# Reading a minibinder's interface with a bacterial PTS EIIA domain

The target is a bacterial PTS EIIA type-2 domain-containing protein: MSLTQILHPTCIKVPLQGKDKYTVITELIDLLDSNGILQDRDTALEAVIVREQTRSTGIGTGIAIPHGKCKAVKELVMAIGISPEPIDFESVDSKPVTIVILLVSPTDQTGPHIQALARISRLMLDEQFRLSLEHANSAEEVYKLLYKKDSEGTVS

The starting binder has 76 residues: QLEEVLKEFEDILEELMMMLMRMQMANHKFKKKSEINGEIEKVLDKIEKIINKMMEFVEKFAKEVQKEQKAEKAKQ

Structure prediction before any mutation:
């Protein structure tokens, strides 16, 4: 799976303006909605918030992947935000988050949903890549970094 | 009932993938400091392969549910 197939360049926000996890989740949902991607903004927001309340999606090393499944989208979509100030996501390693990757999936596409989670995690193992994202100054820079990194891993 | 079983499998696979991602991150953080981290990485790689295989089964299940639902509607 290629992550750039599910990420539109306009669905990247640098910098995030929210200061807590539910505010940045809302900010990224609103970004998707303003791009005409969501059929129902409130349904998508609720799905992601409810999932996050069940168990934190902060996976460590400054990364969180808030996500939800709902009928407000026709296909898997992604939004990315970079926060200039660390956000408490209640991550498993107790470290604050600077890179937030939001996924919204149709309720009947579990395969693509799980594959996207796995792919993101694999890319984020690379510390230099995480640092490059964290220090990115624009949405265009984030998109180019992701495109390049994702292309390096597609030979398998 | 089949739909409920499918939903449970999907939820469990998501949980397993999230748990795997957390372990991969934690282990990778210290990989350069210990040989035990290399051994843990090998186990995590096996777990990922198992999750991927389970995803294949869930997709197969979803197709069977859809096929049976179409057959039931055709009998109406």
């Amino acid at each position: 799976m290629s992550l750039t197939q599910i990420l539109h360049p306009t669905c990247i926000k640098v910098p995030l303006q929210g200061k807590d996890k539910y505010t940045v989740i809302t900010e990224l949902i609103d970004l998707l909605d303003s791009n005409g991607i969501l059929q129902d903004r409130d349904t998508a927001l609720e799905a992601v918030i409810v999932r996050e309340q069940t168990r934190s999606t902060g996976i460590g090393t400054g990364i969180a992947i808030p996500h939800g499944k709902c009928k407000a989208v026709k296909e898997l979509v992604m939004a990315i935000g970079i926060s200039p100030e660390p956000i408490d996501f209640e991550s498993v390693d107790s470290k604050p988050v600077t890179i937030v990757i939001l996924l919204v999936s149709p309720t009947d596409q579990t395969g693509p949903h799980i594959q996207a989670l796995a792919r993101i995690s694999r890319l984020m193992l690379d510390e230099q890549f995480r640092l490059s994202l964290e220090h990115a100054n624009s949405a265009e820079e984030v998109y180019k970094l992701l495109y390049k990194k994702d292309s390096e891993g597609t030979v398998s | 009932q089949l739909e409920e079983v499918l939903k449970e499998f999907e939820d469990i696979l998501e949980e397993l993938m999230m748990m795997l991602m957390r372990m991969q991150m934690a282990n990778h953080k210290f990989k350069k400091k210990s040989e035990i981290n290399g051994e843990i990485e090998k186990v995590l790689d096996k777990i990922e392969k198992i999750i991927n295989k389970m995803m294949e089964f869930v997709e197969k299940f979803a197709k069977e549910v859809q096929k049976e639902q179409k057959a039931e509607k055709a009998k109406q």

The target's site includes a hydrophobic stretch formed by I59, I114, L117, A118, M124 and L125, bordered by the basic residues R51, R55, K69 and R122. Binder helix 1 makes most of the contacts, with support from helix 2.

Nothing here is measured in the laboratory; all structures and binding effects are computational predictions. Each trial changes the parent, meaning the best binder so far.

## Helix 1 and the edges of the site

Trial 1. Suppose E14->F and Q24->D enter the binder. What happens to binding?

Prediction: It likely weakens sharply, and the parent stays. Binder E14 forms a salt bridge with target R51 and a hydrogen bond with H67, neither of which phenylalanine can keep. Binder Q24 only grazes the target. The variant has no reliable docked structure, so the cause is uncertain.

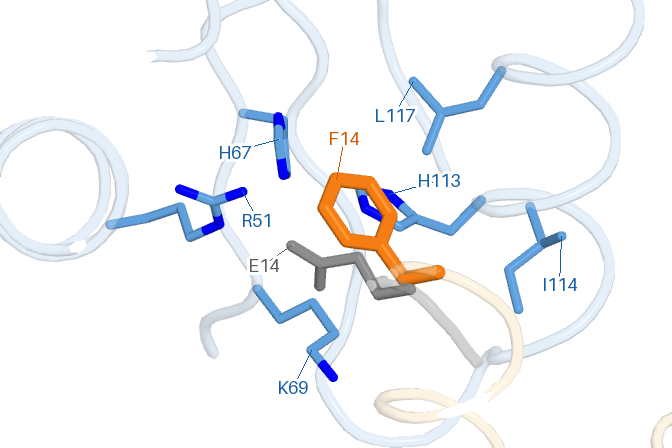
E14->F near target R51, H67 and K69, with the old side chain gray, the new one orange and target residues blue. In every panel, a dashed line is a polar contact in that particular model; the text counts only contacts that most of the models share.

Trial 2. Are E10->M and E15->K tolerated without loss of affinity?

Prediction: No, affinity falls. Binder E10 hydrogen-bonds to target T110, while binder E15 pairs with target R51 and R55. Lysine would face two like charges, a plausible penalty, though the variant cannot be placed with confidence.

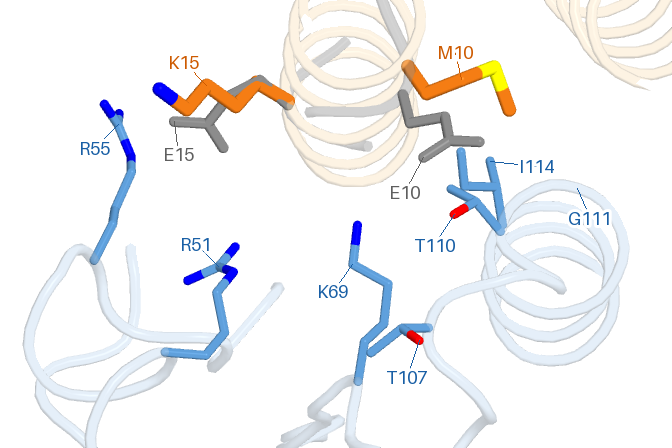
E10->M and E15->K with target R51, R55, K69 and T110.

Trial 3. Only variants that improve binding are kept. Does M21->I with Q24->M qualify?

Prediction: It qualifies; binding goes up, and both changes carry forward. I21 covers target I59, L117 and S121 just as methionine does, and position 24 remains peripheral. Binder E14 gains contact with target H113. A less flexible side chain at 21 may help, but the contacts explain little.

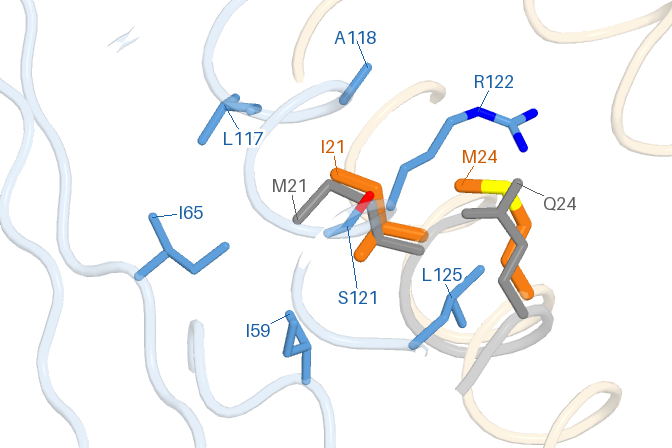
M21->I and Q24->M with target I59, L117, S121 and L125.

## Helix 2 and its neighbours on helix 1

Trial 4. True or false: E10->L with E59->Y changes binding very little.

Prediction: False; binding deteriorates greatly, with no dependable pose. In the parent, binder E10 hydrogen-bonds to target T110, and binder E59 to the backbone of target G111. Losing both may unfasten this end of the interface.

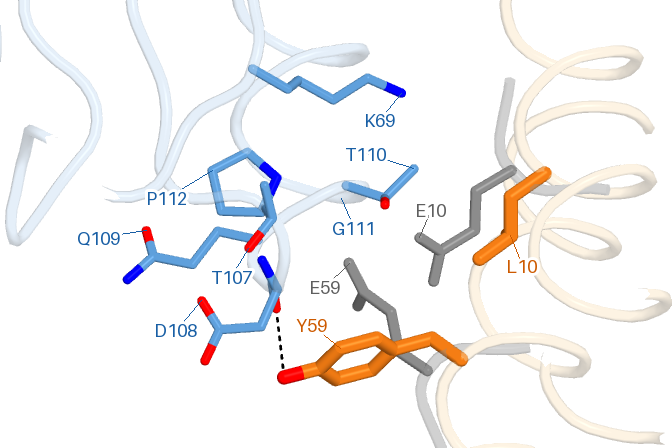
E10->L and E59->Y with target T110, G111 and P112.

Trial 5. Is binding preserved with E48->Y and E59->Y?

Prediction: No, it is reduced. Binder position 48 trades its salt bridge with target R122 for packing and a backbone hydrogen bond at A118. Y59 rests on target G111 and P112 but gives up glutamate's hydrogen bond. Binder E14 and M55 also lose contact with target H113 and T110, respectively. The rings apparently fail to repay these losses.

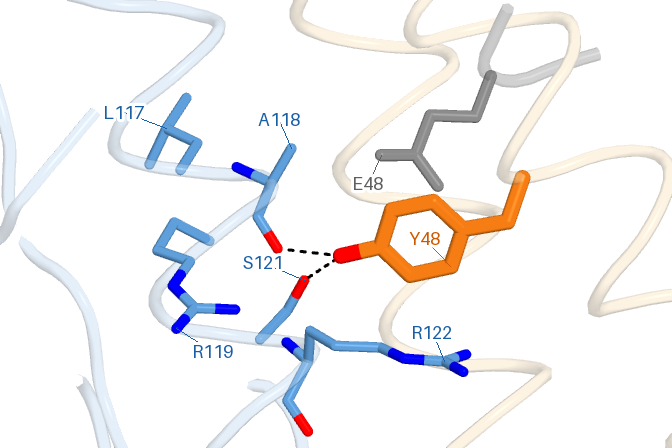
E48->Y with target A118 and R122.

Trial 6. What happens to binding if we introduce M17->L and E59->R?

Prediction: It probably weakens severely. Binder M17 lies against target I114 and A118, where leucine would present a different shape. Arginine reverses the charge beside the backbone of target G111. Without a trustworthy model of the complex, neither explanation can be singled out.

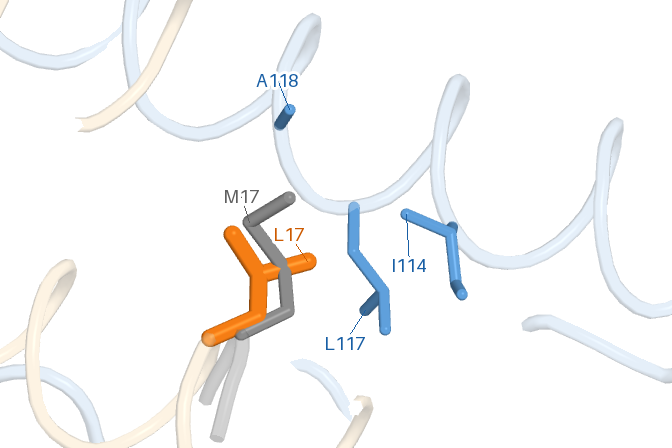
M17->L with target I114, L117 and A118.

## Along the contact face of helix 1

Trial 7. Can the binder take E10->L and D11->E without losing affinity?

Prediction: No, the loss is large, and docking is again uncertain. Binder D11 pairs with target K69, and glutamate keeps that charge with a longer reach. Leucine cannot make binder E10's hydrogen bond to target T110. Every replacement of E10 so far accompanies a loss, though always alongside another change.

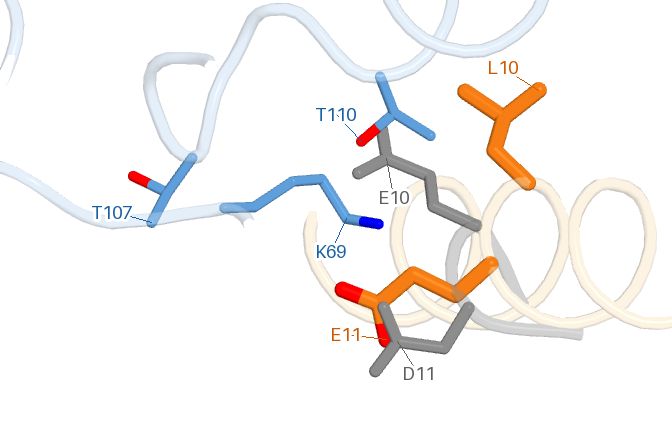
E10->L and D11->E with target K69, T107 and T110.

Trial 8. Does M18->T with K29->N earn a place by improving binding?

Prediction: It does not; binding drops steeply. Binder M18 reaches target T57, H67 and L117, whereas the short threonine merely brushes R51. Binder E14 also loses its bridge to target R51. N29 removes a like-charge encounter with target K95 and touches T61, which seems too little compensation.

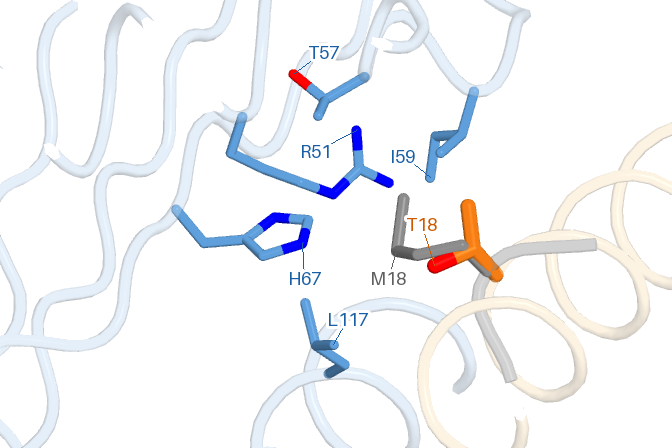
M18->T with target R51, T57, H67 and L117.

Trial 9. True or false: binding hardly moves with E15->R and E48->T.

Prediction: False; it deteriorates. Binder position 15 abandons salt bridges to target R51 and R55 and puts a positive charge against R55. T48 loses the bridge to target R122. Target K69 switches from binder D11 and E14 to E10, which releases target T110. These basic edges seem to prefer acidic partners.

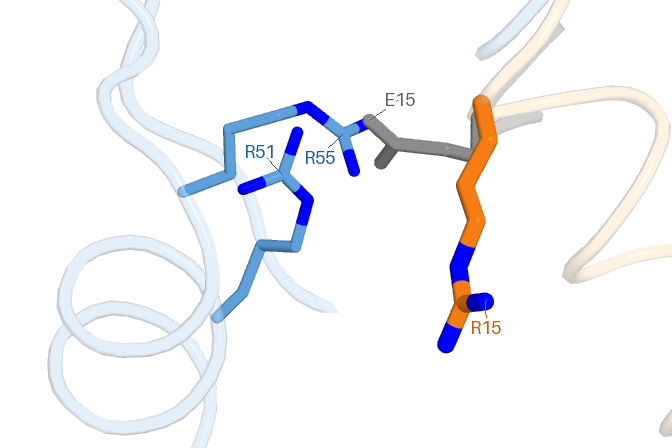
E15->R with target R51 and R55.

Trial 10. Does binding survive M17->P and D45->N?

Prediction: It is greatly reduced, and no convincing complex emerges. Proline lacks the backbone NH that a helix needs, so it may distort helix 1 over target I114 and A118. Asparagine also removes the charge that pairs binder D45 with target R122.

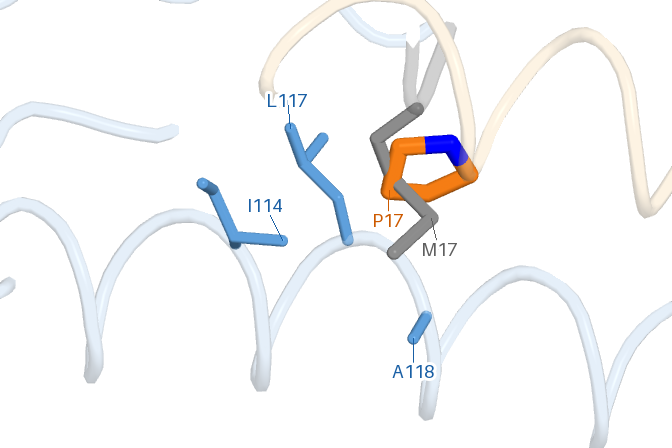
M17->P with target I114, L117 and A118.

Trial 11. Suppose the binder receives L13->I and E14->S. How does binding respond?

Prediction: It probably weakens. Position 13 only skims target I114 either way. Binder E14 now bridges target R51 and K69, hydrogen-bonds to H67 and lies against H113 and I114; serine offers just a hydrogen bond to H113. It may be too small, even though binder E10 gains target K69 and binder M17 gains L117.

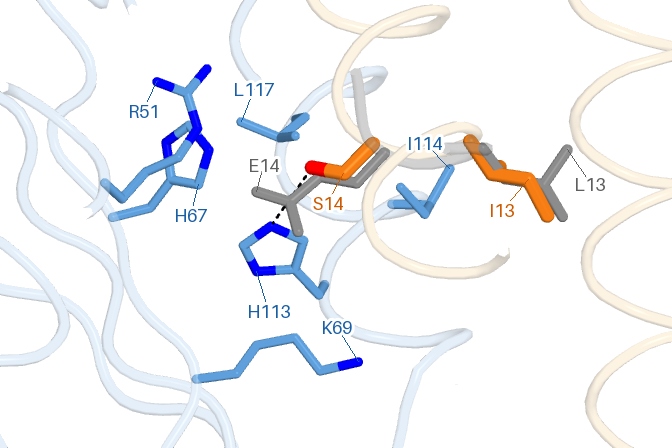
L13->I and E14->S with target R51, H67, H113 and I114.

## The hydrophobic stretch

Trial 12. Are E14->I and M25->F tolerated without loss of affinity?

Prediction: Yes, affinity even improves, and this becomes the parent. I14 gives up its polar bonds but fits against target K69, T110, H113 and I114. F25 keeps methionine's contacts with target I59, T61, M124 and L125, adding I63 and S121. Binder E10 picks up target K69, and binder M17 reaches L117. Better packing plausibly outweighs the lost salt bridges, though the two changes cannot be credited separately.

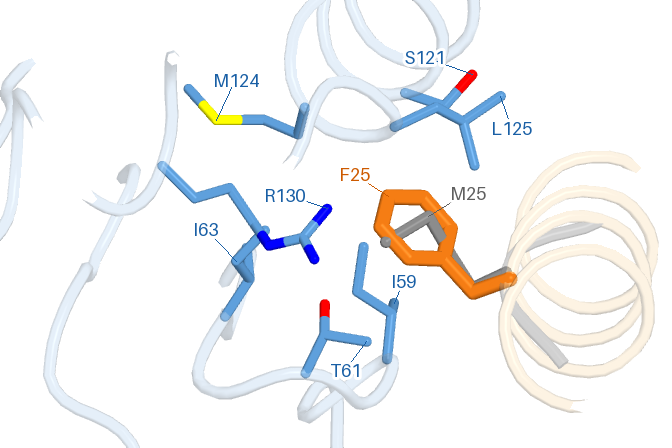
M25->F with target I59, T61, I63, M124 and L125.

Trial 13. If only a gain in binding counts, does M17->H with M55->A pass?

Prediction: No; binding falls a long way. H17 still contacts target I114, L117 and A118, and adds a hydrogen bond to the I114 backbone. Alanine largely vacates binder M55's place against target T110, G111 and I114, while binder E10 loses its bonds to target K69 and T110. That loosened end may explain the drop.

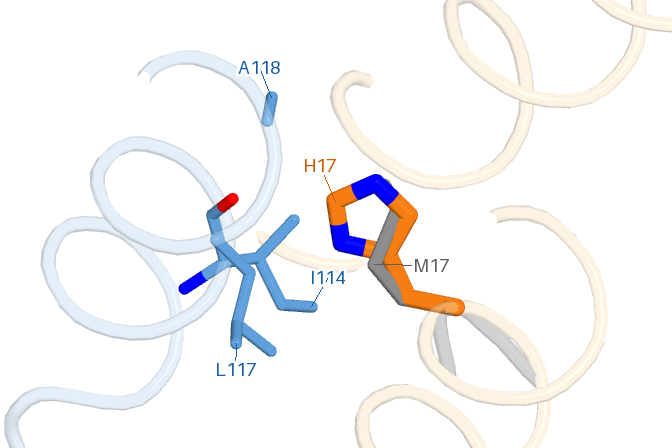
M17->H with target I114, L117 and A118.

Trial 14. True or false: I21->V with F25->W makes little difference to binding.

Prediction: False; binding deteriorates badly. The shorter V21 no longer reaches target L117. W25 retains only target T61 from phenylalanine's broad patch, and binder R22 loses target I59. Tryptophan seems too bulky to settle here, so a larger ring buys less contact.

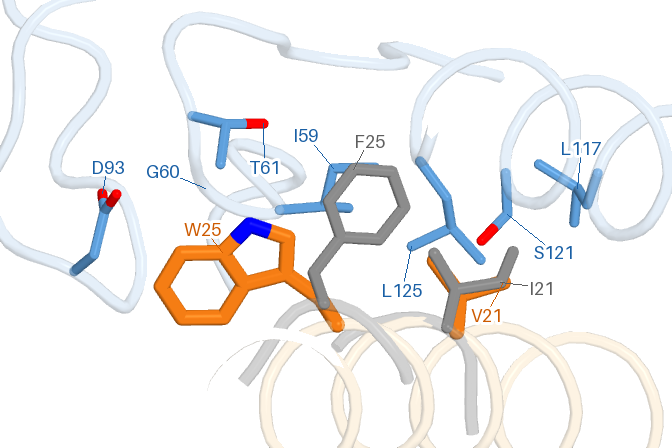
I21->V and F25->W with target I59, T61, L117 and L125.

Trial 15. Is binding preserved with M17->E and N52->F?

Prediction: Preserved and improved, so both changes are kept. E17 retains the contacts with target I114, L117 and A118, presumably through its methylene groups; these do not explain why a charge is accepted. On helix 2, N52 scarcely meets target I114, whereas F52 covers I114, Q115 and A118. That added surface is a plausible source of the gain, although it is not tested alone.

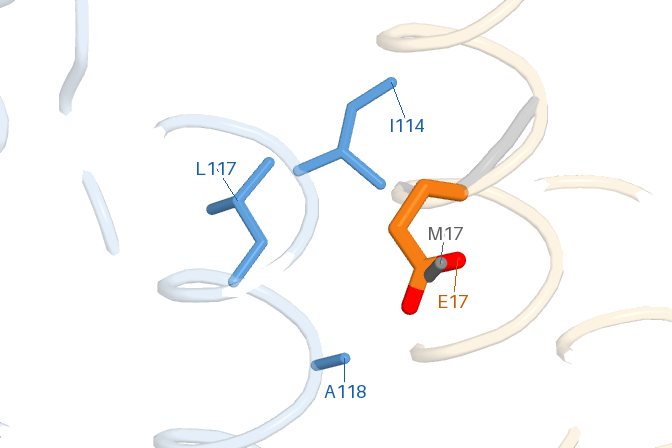
M17->E with target I114, L117 and A118.

## Side chains around the rim

Trial 16. Suppose we make E41->M and E59->D. What becomes of binding?

Prediction: Probably little change, and the parent stays. Binder position 41 goes from no lasting contact to a light touch on target L125. The shorter D59 loses the hydrogen bond to the backbone of target G111, suggesting that this bond is dispensable here.

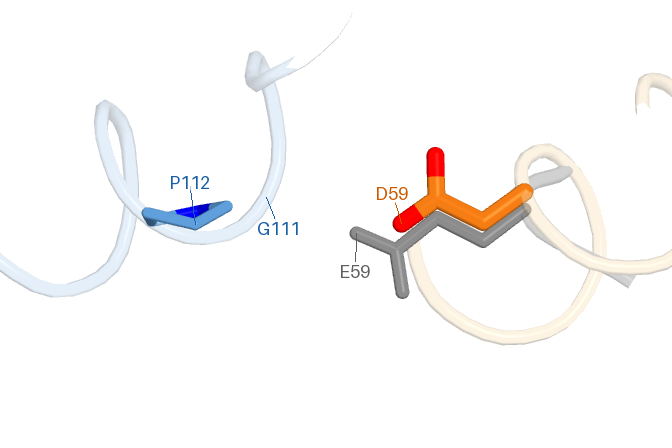
E59->D with target G111 and P112.

Trial 17. Are R22->K and F30->A tolerated?

Prediction: Yes, with affinity about the same, so neither is adopted. K22 keeps arginine's packing on target I59 and V92, avoids the close approach to R55 and hydrogen-bonds to the S56 backbone. Binder position 30 stays off the interface, while binder I51 loses target I114. Small gains and losses may cancel.

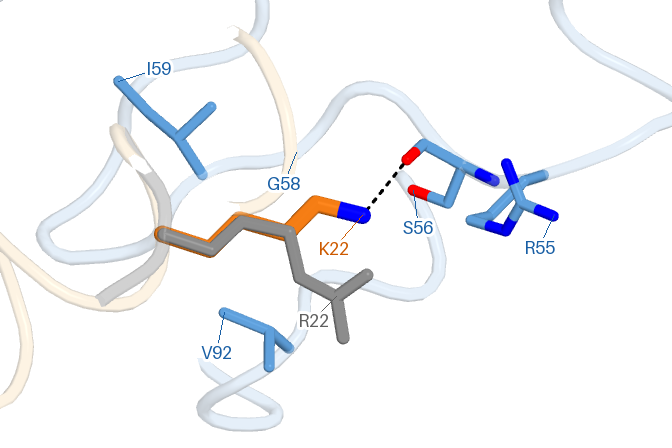
R22->K with target R55, S56, I59 and V92.

Trial 18. Does I21->T with H28->N meet the bar of improved binding?

Prediction: It does not; binding goes down. T21 gains a hydrogen bond to target S121 but, like valine, loses L117. N28 preserves histidine's packing and backbone hydrogen bond at target L125. Binder M24 gains that leucine too, and binder K29 moves clear of target K95. The smaller, more polar residue at 21 is the likelier cause.

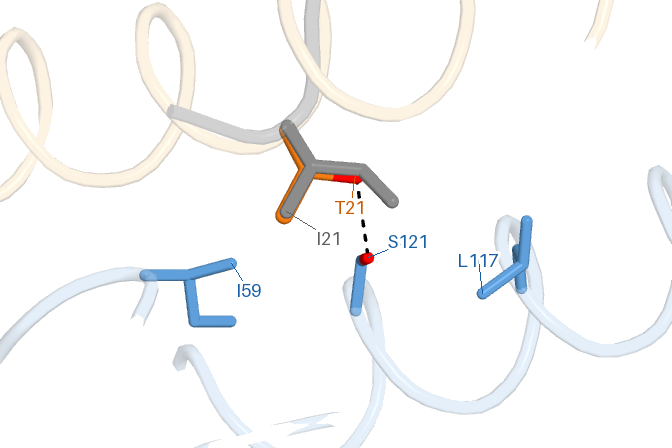
I21->T with target I59, L117 and S121.

## What this target wants from a binder

The best design comes from trial 15 and carries E14->I, M17->E, M21->I, Q24->M, M25->F and N52->F. It has a confidently modelled interface and is predicted to bind far better than the start.

Its sequence is: QLEEVLKEFEDILIELEMMLIRMMFANHKFKKKSEINGEIEKVLDKIEKIIFKMMEFVEKFAKEVQKEQKAEKAKQ

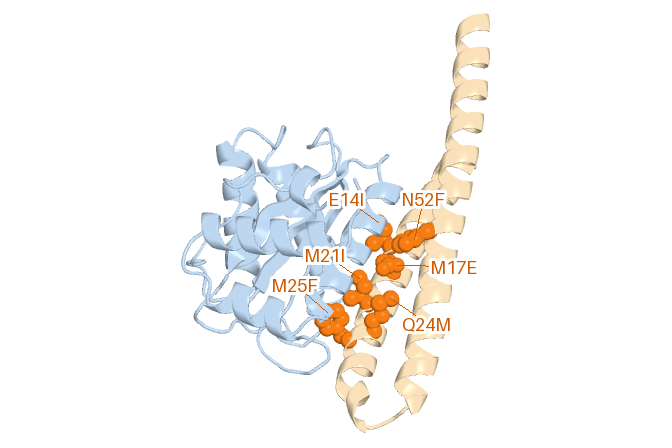
The final complex, with the target pale blue, the binder pale orange and side chains that differ from the start as orange spheres.

Since every trial pairs two changes, preferences at individual positions are inferences. The predictions favor a closely fitted hydrophobic face: binder I14 against target H113 and I114, binder M18 and I21 reaching target L117, and binder F25 spread across target I59, I63, M124 and L125. From helix 2, they favor F52 and M55 covering target I114. Binder position 17 accepts methionine or glutamate.

Around this face, they favor acids: binder E10 and D11 beside target K69, with E10 also bonding to T110; binder E15 beside target R51 and R55; and binder D45 and E48 beside target R122. Binder positions 22, 30 and 41 appear more forgiving, and 59 accepts either acid.

The predictions argue against positive charge at binder position 15, nonpolar replacements at 10, proline at 17, tryptophan at 25, serine or phenylalanine at 14, and shorter side chains at 18, 21 or 55.